# Tuning a minibinder, one step at a time

The target is a dinitrogenase iron-molybdenum cofactor biosynthesis protein from the Asgard group.

Target sequence: MKIAFPTTSANGLDATIYEHFGRARTFVIVDTKSNEVQNVDNTSEHFGGKQAPPFFLKGLGVTTLICKGLGRKAIVYFEQIGIDVYLTQNNSVKDALSAYKEDKLTLATERDSCKEGRHH

Starting binder sequence: SPPPSPKELEERIRDMAFRLMVADMDRRERNGEYPGVERGGHATPDQMQATWEEAMAEAKAAQ

A model of the two together, with the target as the first chain:
């Protein structure tokens, strides 16, 4: 399976997870079967401007997004196209990936992650 | 204050467009505006993409 992390830099497992999904400059993509790590630019010059973000990640073969925060409705829209969302308090990709593999992260859902109808 | 760099401006546009897309899709769902689904319908993949394109245009214009 492929897991995506919105990051501040193209620094693989050492990258810092960025708090603002919509502004992330890069994604780190981890393939859990091969353990391959890929840095992907989130710019209009490559992939970022033409496709809606859920389709951009889906096109990369991503099935899981791990981030620090995502609005309740955005979580639903990711899930509708087959991308599970997990929320983490970890700052690095490496630590968040370890927490995910140890079942220490919570699957984000509309009811579990947000009580408000407001977008975040 | 100094203007944002071209890269920072692009990031702001994408972030705004994402927020606009999600808000617009949510509003349309609540208002029953998606054809073919009478109660609580969701956008199709094509409608989501179309909404993204409109949101990008709006976000660019707001700069």
């Amino acid at each position: 399976m492929k897991i995506a992390f919105p990051t501040t830099s193209a620094n693989g497992l050492d990258a810092t997870i960025y708090e603002h999904f919509g502004r992330a400059r890069t994604f780190v993509i981890v393939d859990t079967k091969s353990n391959e790590v890929q840095n992907v630019d989130n710019t209009s010059e490559h992939f970022g401007g033409k496709q809606a973000p859920p389709f951009f990640l889906k096109g990369l073969g991503v099935t899981t997004l791990i981030c620090k925060g995502l609005g309740r409705k955005a979580i639903v829209y990711f899930e509708q196209i087959g991308i599970d969302v997990y929320l983490t308090q970890n700052n690095s990709v490496k630590d968040a990936l370890s927490a995910y593999k140890e079942d220490k992260l919570t699957l984000a859902t509309e009811r579990d992650s947000c009580k408000e109808g407001r977008h975040h | 204050s100094p203007p944002p760099s071209p890269k920072e401006l692009e990031e702001r546009i994408r972030d705004m467009a994402f927020r606009l897309m999600v808000a617009d899709m949510d509003r349309r769902e609540r208002n029953g505006e998606y054809p073919g689904v009478e109660r609580g319908g969701h956008a199709t993949p094509d409608q989501m993409q179309a909404t993204w394109e409109e949101a990008m245009a709006e976000a660019k214009a707001a700069q």

All structures here are computed, and the effect of each substitution is inferred from predictions, not measured.

## 1. M25->F

Binder M25, on the first helix, rests against target Y77. With M25->F, predicted affinity decreases relative to the parent sequence, here the starting binder. The variant cannot be placed reliably on the target and is dropped. A rigid ring may fit poorly where flexible methionine can adapt.

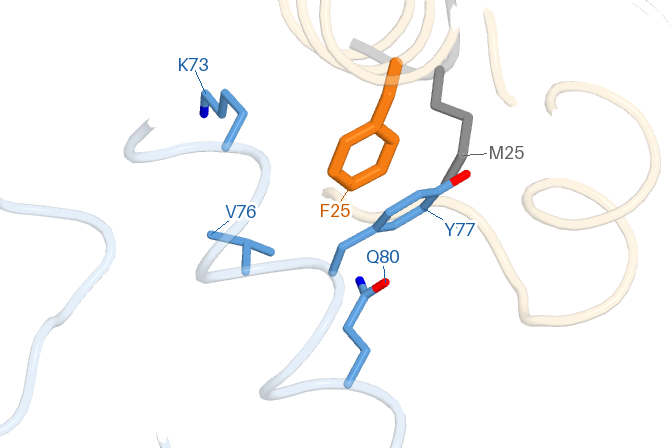
Binder M25->F near target K73, V76, Y77 and Q80, with the old side chain gray, the new one orange and target residues blue. The close-ups each come from a single predicted structure, whose polar contacts are dashed; the text follows the consensus of the predictions, so the two can differ.

## 2. E10->M and H42->R

Binder E10, on the first helix, hydrogen-bonds to target S44, while binder H42, in the loop, packs against and hydrogen-bonds to target Q80. The thing to know about this pair is that it strengthens the predicted interaction, and it becomes the parent sequence.

M10 only grazes target G48. R42 gives up the hydrogen bond but lies against target V76 as well as Q80, and binder K7 now touches target T43. Arginine's longer reach may help, though neither substitution is tested alone.

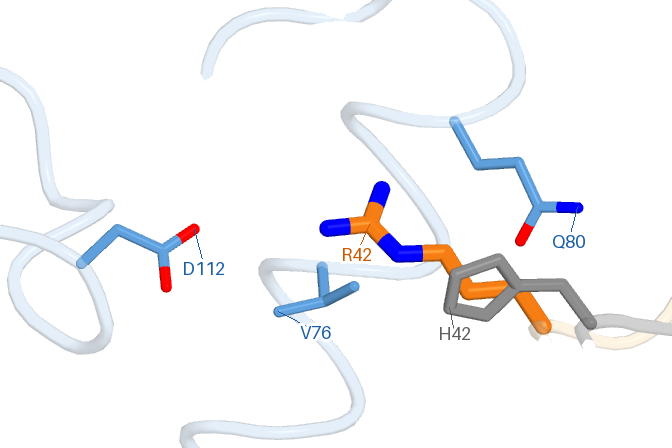
Binder H42->R near target V76, Q80 and D112.

## 3. V22->I, M48->N and Q49->V

On the first helix, binder V22 contacts target K73, A74 and Y77. On the second, M48 contacts target P54, F55 and Y77, while Q49 touches F55 and hydrogen-bonds to the backbone of target K50 and A52. All three change, and what follows is a large impairment of predicted binding.

No trustworthy pose emerges, so the parent stays. Isoleucine could crowd its site, asparagine is polar for a hydrophobic patch, and valine's side chain cannot hydrogen-bond. Any of these could be responsible.

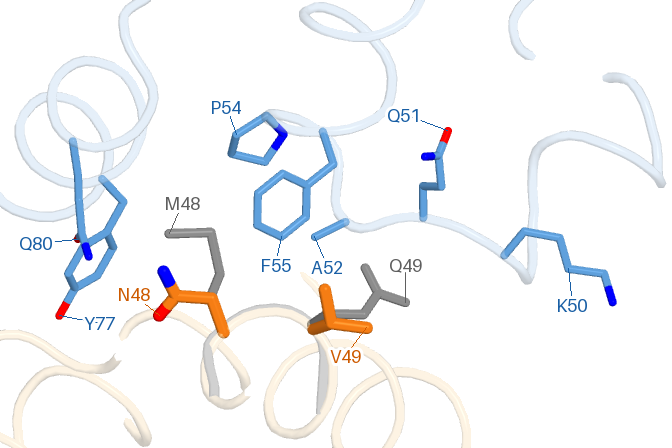
Binder M48->N and Q49->V, laid onto the parent's pose, near target K50, A52, P54, F55 and Y77.

## 4. R42->Q

Binder R42 lies against target V76 and Q80. With R42->Q, predicted affinity roughly matches the parent, which is retained. Glutamine keeps the Q80 contact but misses V76, and binder K7 leaves target T43. Apparently neither those lost contacts nor a positive charge at position 42 is essential.

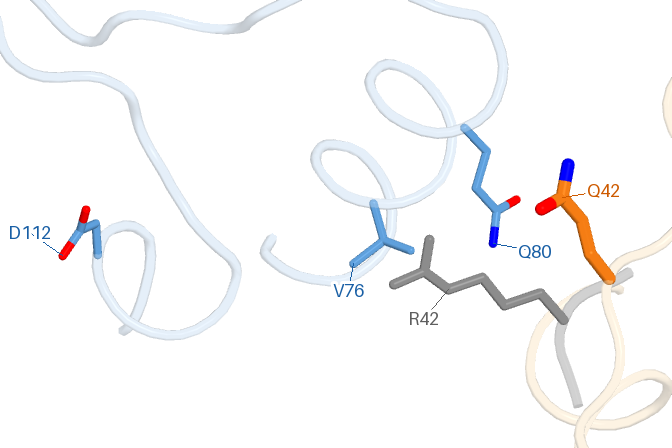
Binder R42->Q near target V76, Q80 and D112.

## 5. D26->N and M56->F

Binder D26, on the first helix, forms a salt bridge with target K73 and a backbone hydrogen bond to target Y77. Binder M56, on the second, touches target G49. These substitutions weaken the predicted interaction and are discarded.

N26 still hydrogen-bonds to both partners, but a neutral amide cannot form a salt bridge. F56 adds contact with target G48. The lost charge pairing is a plausible cause, although the new ring could also contribute.

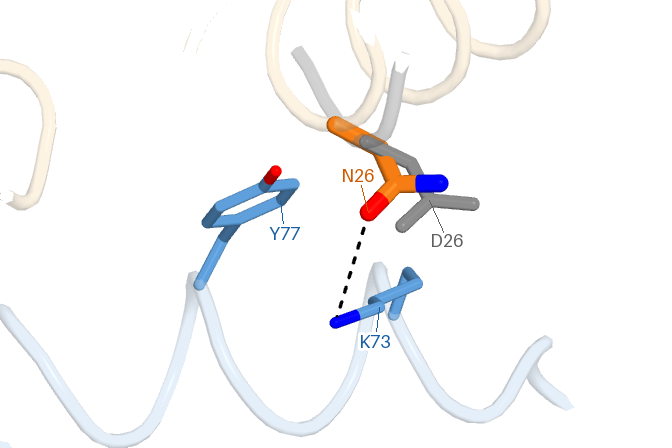
Binder D26->N near target K73 and Y77.

## 6. K7->R, M10->E and E38->P

Binder K7 touches target T43, binder M10 skims target G48, and E38 in the binder's loop has no lasting partner. What follows from changing them is enhanced predicted binding, and all three substitutions enter the parent sequence.

R7 lies along target R25 and hydrogen-bonds to its backbone, despite their like charges. The restored E10 contacts target T43 and S44, bonding to the S44 backbone. P38 stays off the target but might stiffen the loop. Position 10 has now improved the prediction in both directions, each time in company, so the other substitutions may matter more.

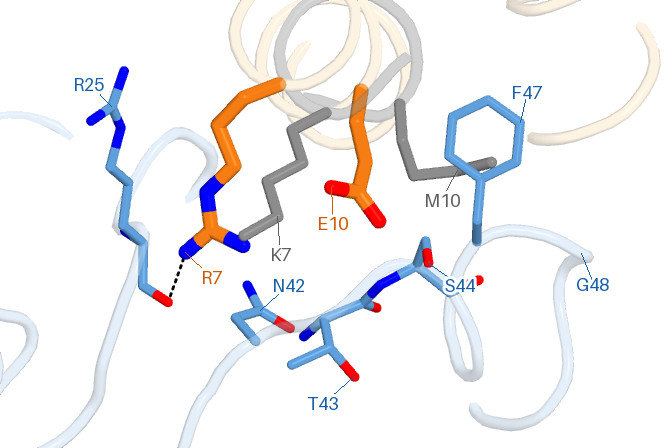
Binder M10->E and K7->R near target R25, T43, S44 and G48.

## 7. E11->D, I13->M and E29->H

Along the binder's first helix, E11 forms a salt bridge with target R25, I13 has no steady target contact, and E29 packs against and hydrogen-bonds to target Y77. In this variant, predicted affinity falls far below the parent's, and nothing carries forward.

D11 preserves the salt bridge and M13 remains uninvolved, but H29 hardly reaches Y77. Binder V22 and D26 also lose that tyrosine, though M25 gains a backbone hydrogen bond to it. Binder R30 comes near the like-charged target K73. The disturbance around Y77 makes E29->H the leading suspect, without isolating it.

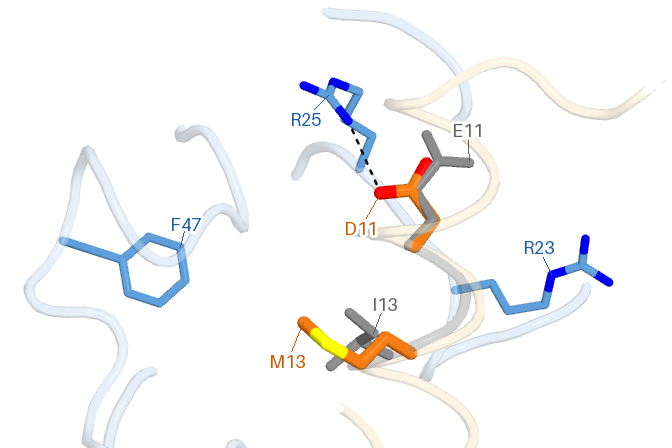
Binder E11->D and I13->M near target R23, R25 and F47.

## 8. R7->E and M25->L

Binder R7 lies along target R25, and binder M25 against target Y77. The pair leaves the predicted interaction essentially alone, so the parent stands. E7 only brushes R25, forming no salt bridge despite its opposite charge. L25 keeps the Y77 contact, suggesting that an aliphatic side chain of methionine's size fits where phenylalanine does not.

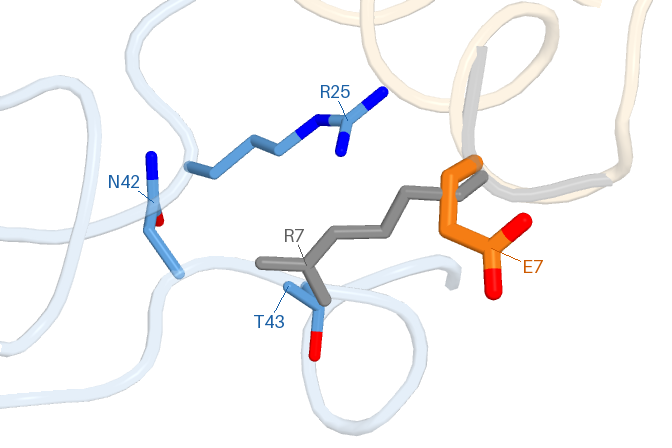
Binder R7->E near target R25, N42 and T43.

## 9. M21->W

Binder M21, on the first helix, makes only glancing contact with target A52 and P54. The binder is changed by M21->W alone. What follows is enhanced predicted binding, and this becomes the parent sequence.

Tryptophan settles against both residues, while binder M48 trades target P54 for Q80 and I81. The broad indole probably covers nonpolar surface that methionine leaves underfilled, and proline is a good partner for aromatic rings.

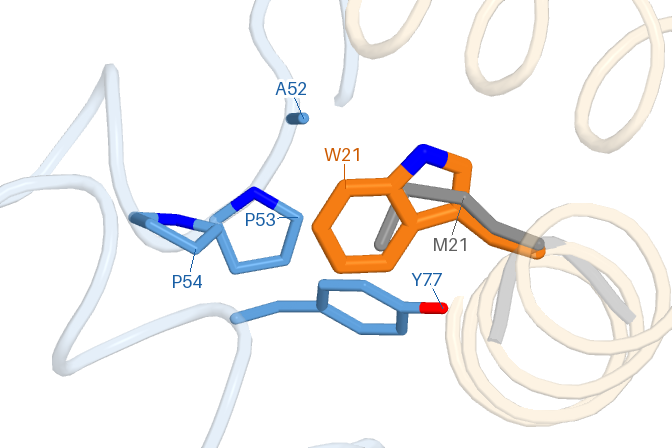
Binder M21->W near target A52, P53, P54 and Y77.

## 10. M25->G and R42->W

Binder M25 contacts target Y77, while binder R42 touches target Q80 and now sits near the like-charged K73. With these substitutions, predicted affinity decreases, and the parent is kept.

W42 covers target V76 and Q80, but G25 scarcely meets K73 or Y77. Binder W21 spreads onto target P53 and Y77, while binder D26 loses its salt bridge and backbone hydrogen bond. Glycine removes packing and tends to destabilize helices, which could explain the decline, though W42 may share the blame.

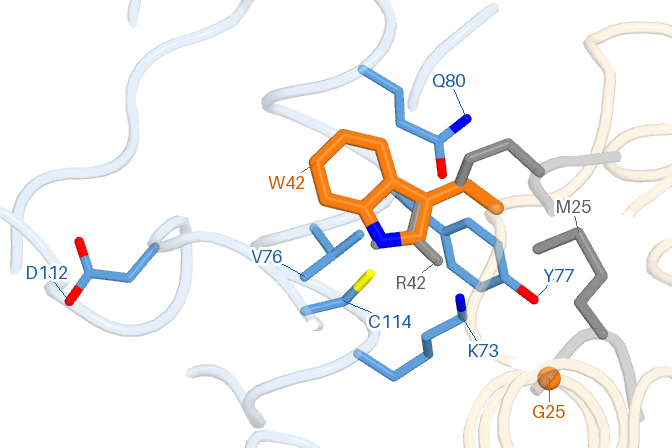
Binder R42->W and M25->G near target K73, V76, Y77 and Q80.

## 11. W52->L

Binder W52, on the second helix, lies against target G49, Q51, A52 and P53 and hydrogen-bonds to the backbone of G49 and Q51. The thing to know about W52->L is that it greatly weakens the predicted interaction.

The variant has no dependable pose and is dropped. Leucine is hydrophobic, but it lacks the indole's flat face and NH donor, and this target loop probably needs one or both.

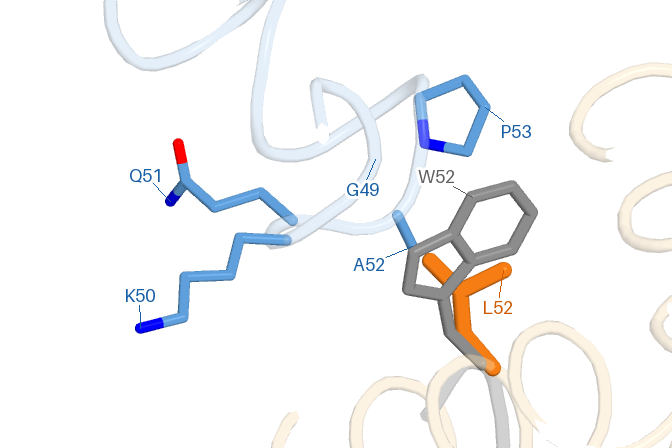
Binder W52->L, laid onto the parent's pose, near target G49, Q51, A52 and P53.

## 12. R7->E, E10->M and M25->L

Binder R7 touches target R25, E10 now only brushes target T43 and S44, and M25 meets target Y77. Changing all three has little net effect on predicted binding, and the parent remains. E7 and M10 make no persistent contact, while L25 holds on to Y77. Positions 7 and 10 therefore look peripheral.

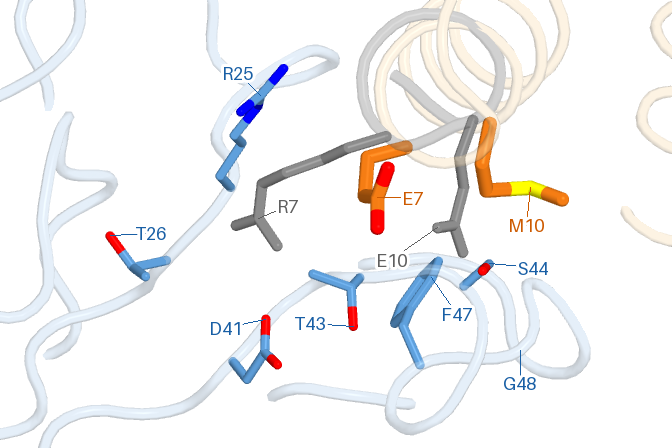
Binder R7->E and E10->M near target R25, T43 and S44.

## 13. R7->E and M25->L

The same binder residues, R7 against target R25 and M25 against target Y77, are replaced with E10 left in place. Predicted affinity is about level with the parent, which is kept.

E7 touches R25 without a salt bridge, and L25 again packs against Y77. Compared with step 12, this suggests that glutamate and methionine serve about equally at position 10.

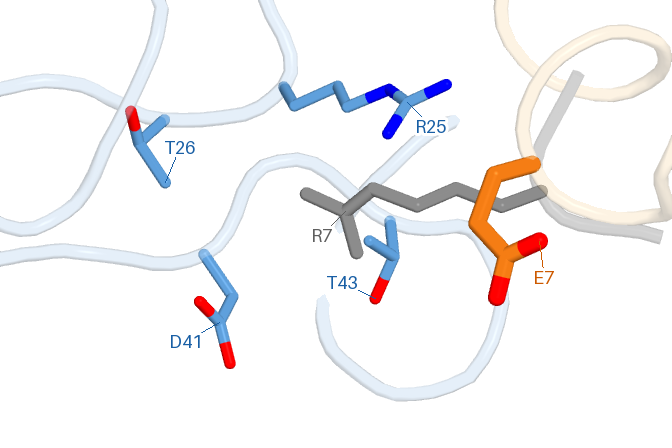
Binder R7->E near target R25, T26, D41 and T43.

## 14. E8->K and K60->L

Binder E8, on the first helix, lightly touches target R25, and K60, on the second, has no regular partner. The pair leaves the predicted interaction much as it is and is not adopted. K8 makes no steady contact, while L60 reaches target F47. This added hydrophobic contact may be too exposed to contribute much.

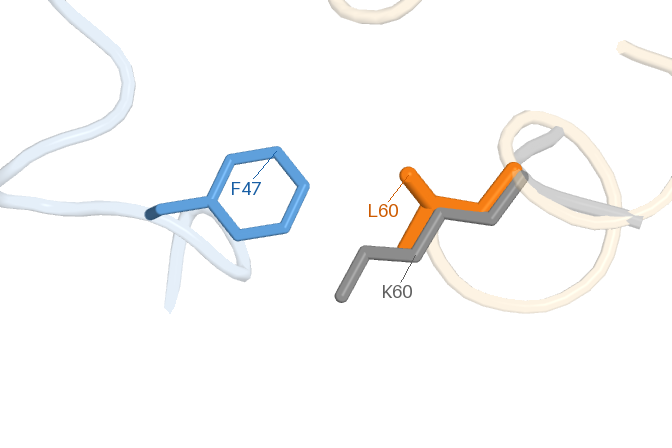
Binder K60->L near target F47.

## 15. M48->G, Q49->K and M56->S

On the binder's second helix, M48 contacts target F55, Y77, Q80 and I81. Q49 touches target F55 and bonds to the K50 and A52 backbone, and M56 meets target G49. What follows from replacing them is a severe impairment of predicted binding, so the parent stays.

None of the new residues keeps steady contact, and binder A43 loses its backbone hydrogen bond to target Q80. Together with step 3, this suggests that positions 48 and 49 help anchor the helix, though their shares cannot be separated.

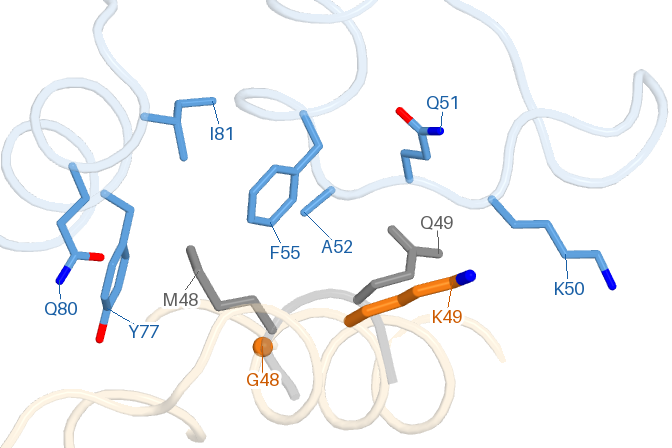
Binder M48->G and Q49->K near target K50, A52, F55, Y77, Q80 and I81.

## 16. D15->R and E29->L

On the first helix, binder D15 rests against target G22 and R23, and binder E29 hydrogen-bonds to target Y77. Predicted affinity for this variant drops sharply, and it is set aside.

R15 keeps its neighbours but brings positive charge beside R23. L29 cannot supply the hydrogen bond and only skims Y77, and binder R14 loses its bond to the target A24 backbone. Both charge repulsion and the loosened hold on Y77, also seen in step 7, are plausible causes.

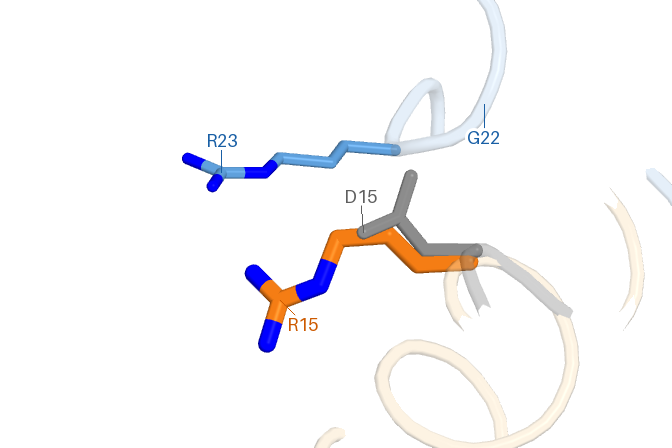
Binder D15->R near target G22 and R23.

## What this target wants

The best design is the parent sequence from step 9, carrying K7->R, M21->W, E38->P and H42->R. Its predicted binding is far better than the starting binder's, with a confidently modelled interface.

Final binder sequence: SPPPSPRELEERIRDMAFRLWVADMDRRERNGEYPGVPRGGRATPDQMQATWEEAMAEAKAAQ

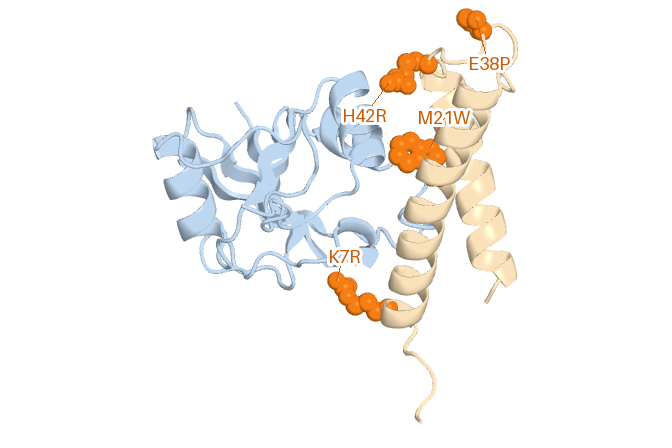
The final complex, with the target pale blue, the binder pale orange and side chains that differ from the start as orange spheres.

The predictions favor tryptophan at binder positions 21 and 52, against the target stretch from G49 to P54. Single substitutions support both. Binder F18, never varied, sits among target F21, P53, L70, A74 and F78. Around target Y77 and F55, the favored arrangement is binder V22, methionine or leucine at 25, and a long hydrophobic side chain at 48.

They also favor keeping binder D26 paired with target K73, E29 bonded to target Y77, Q49 bonded to the target backbone, and D15 beside target R23, although this evidence comes from combined substitutions. Binder E11 pairs with target R25. Positions 7, 8, 10 and 60 appear tolerant, and 42 accepts arginine or glutamine.

The predictions argue against phenylalanine at 25 and leucine at 52. Less certainly, they disfavor glycine at 25 or 48, positive charge at 15, and loss of the acids at 26 and 29.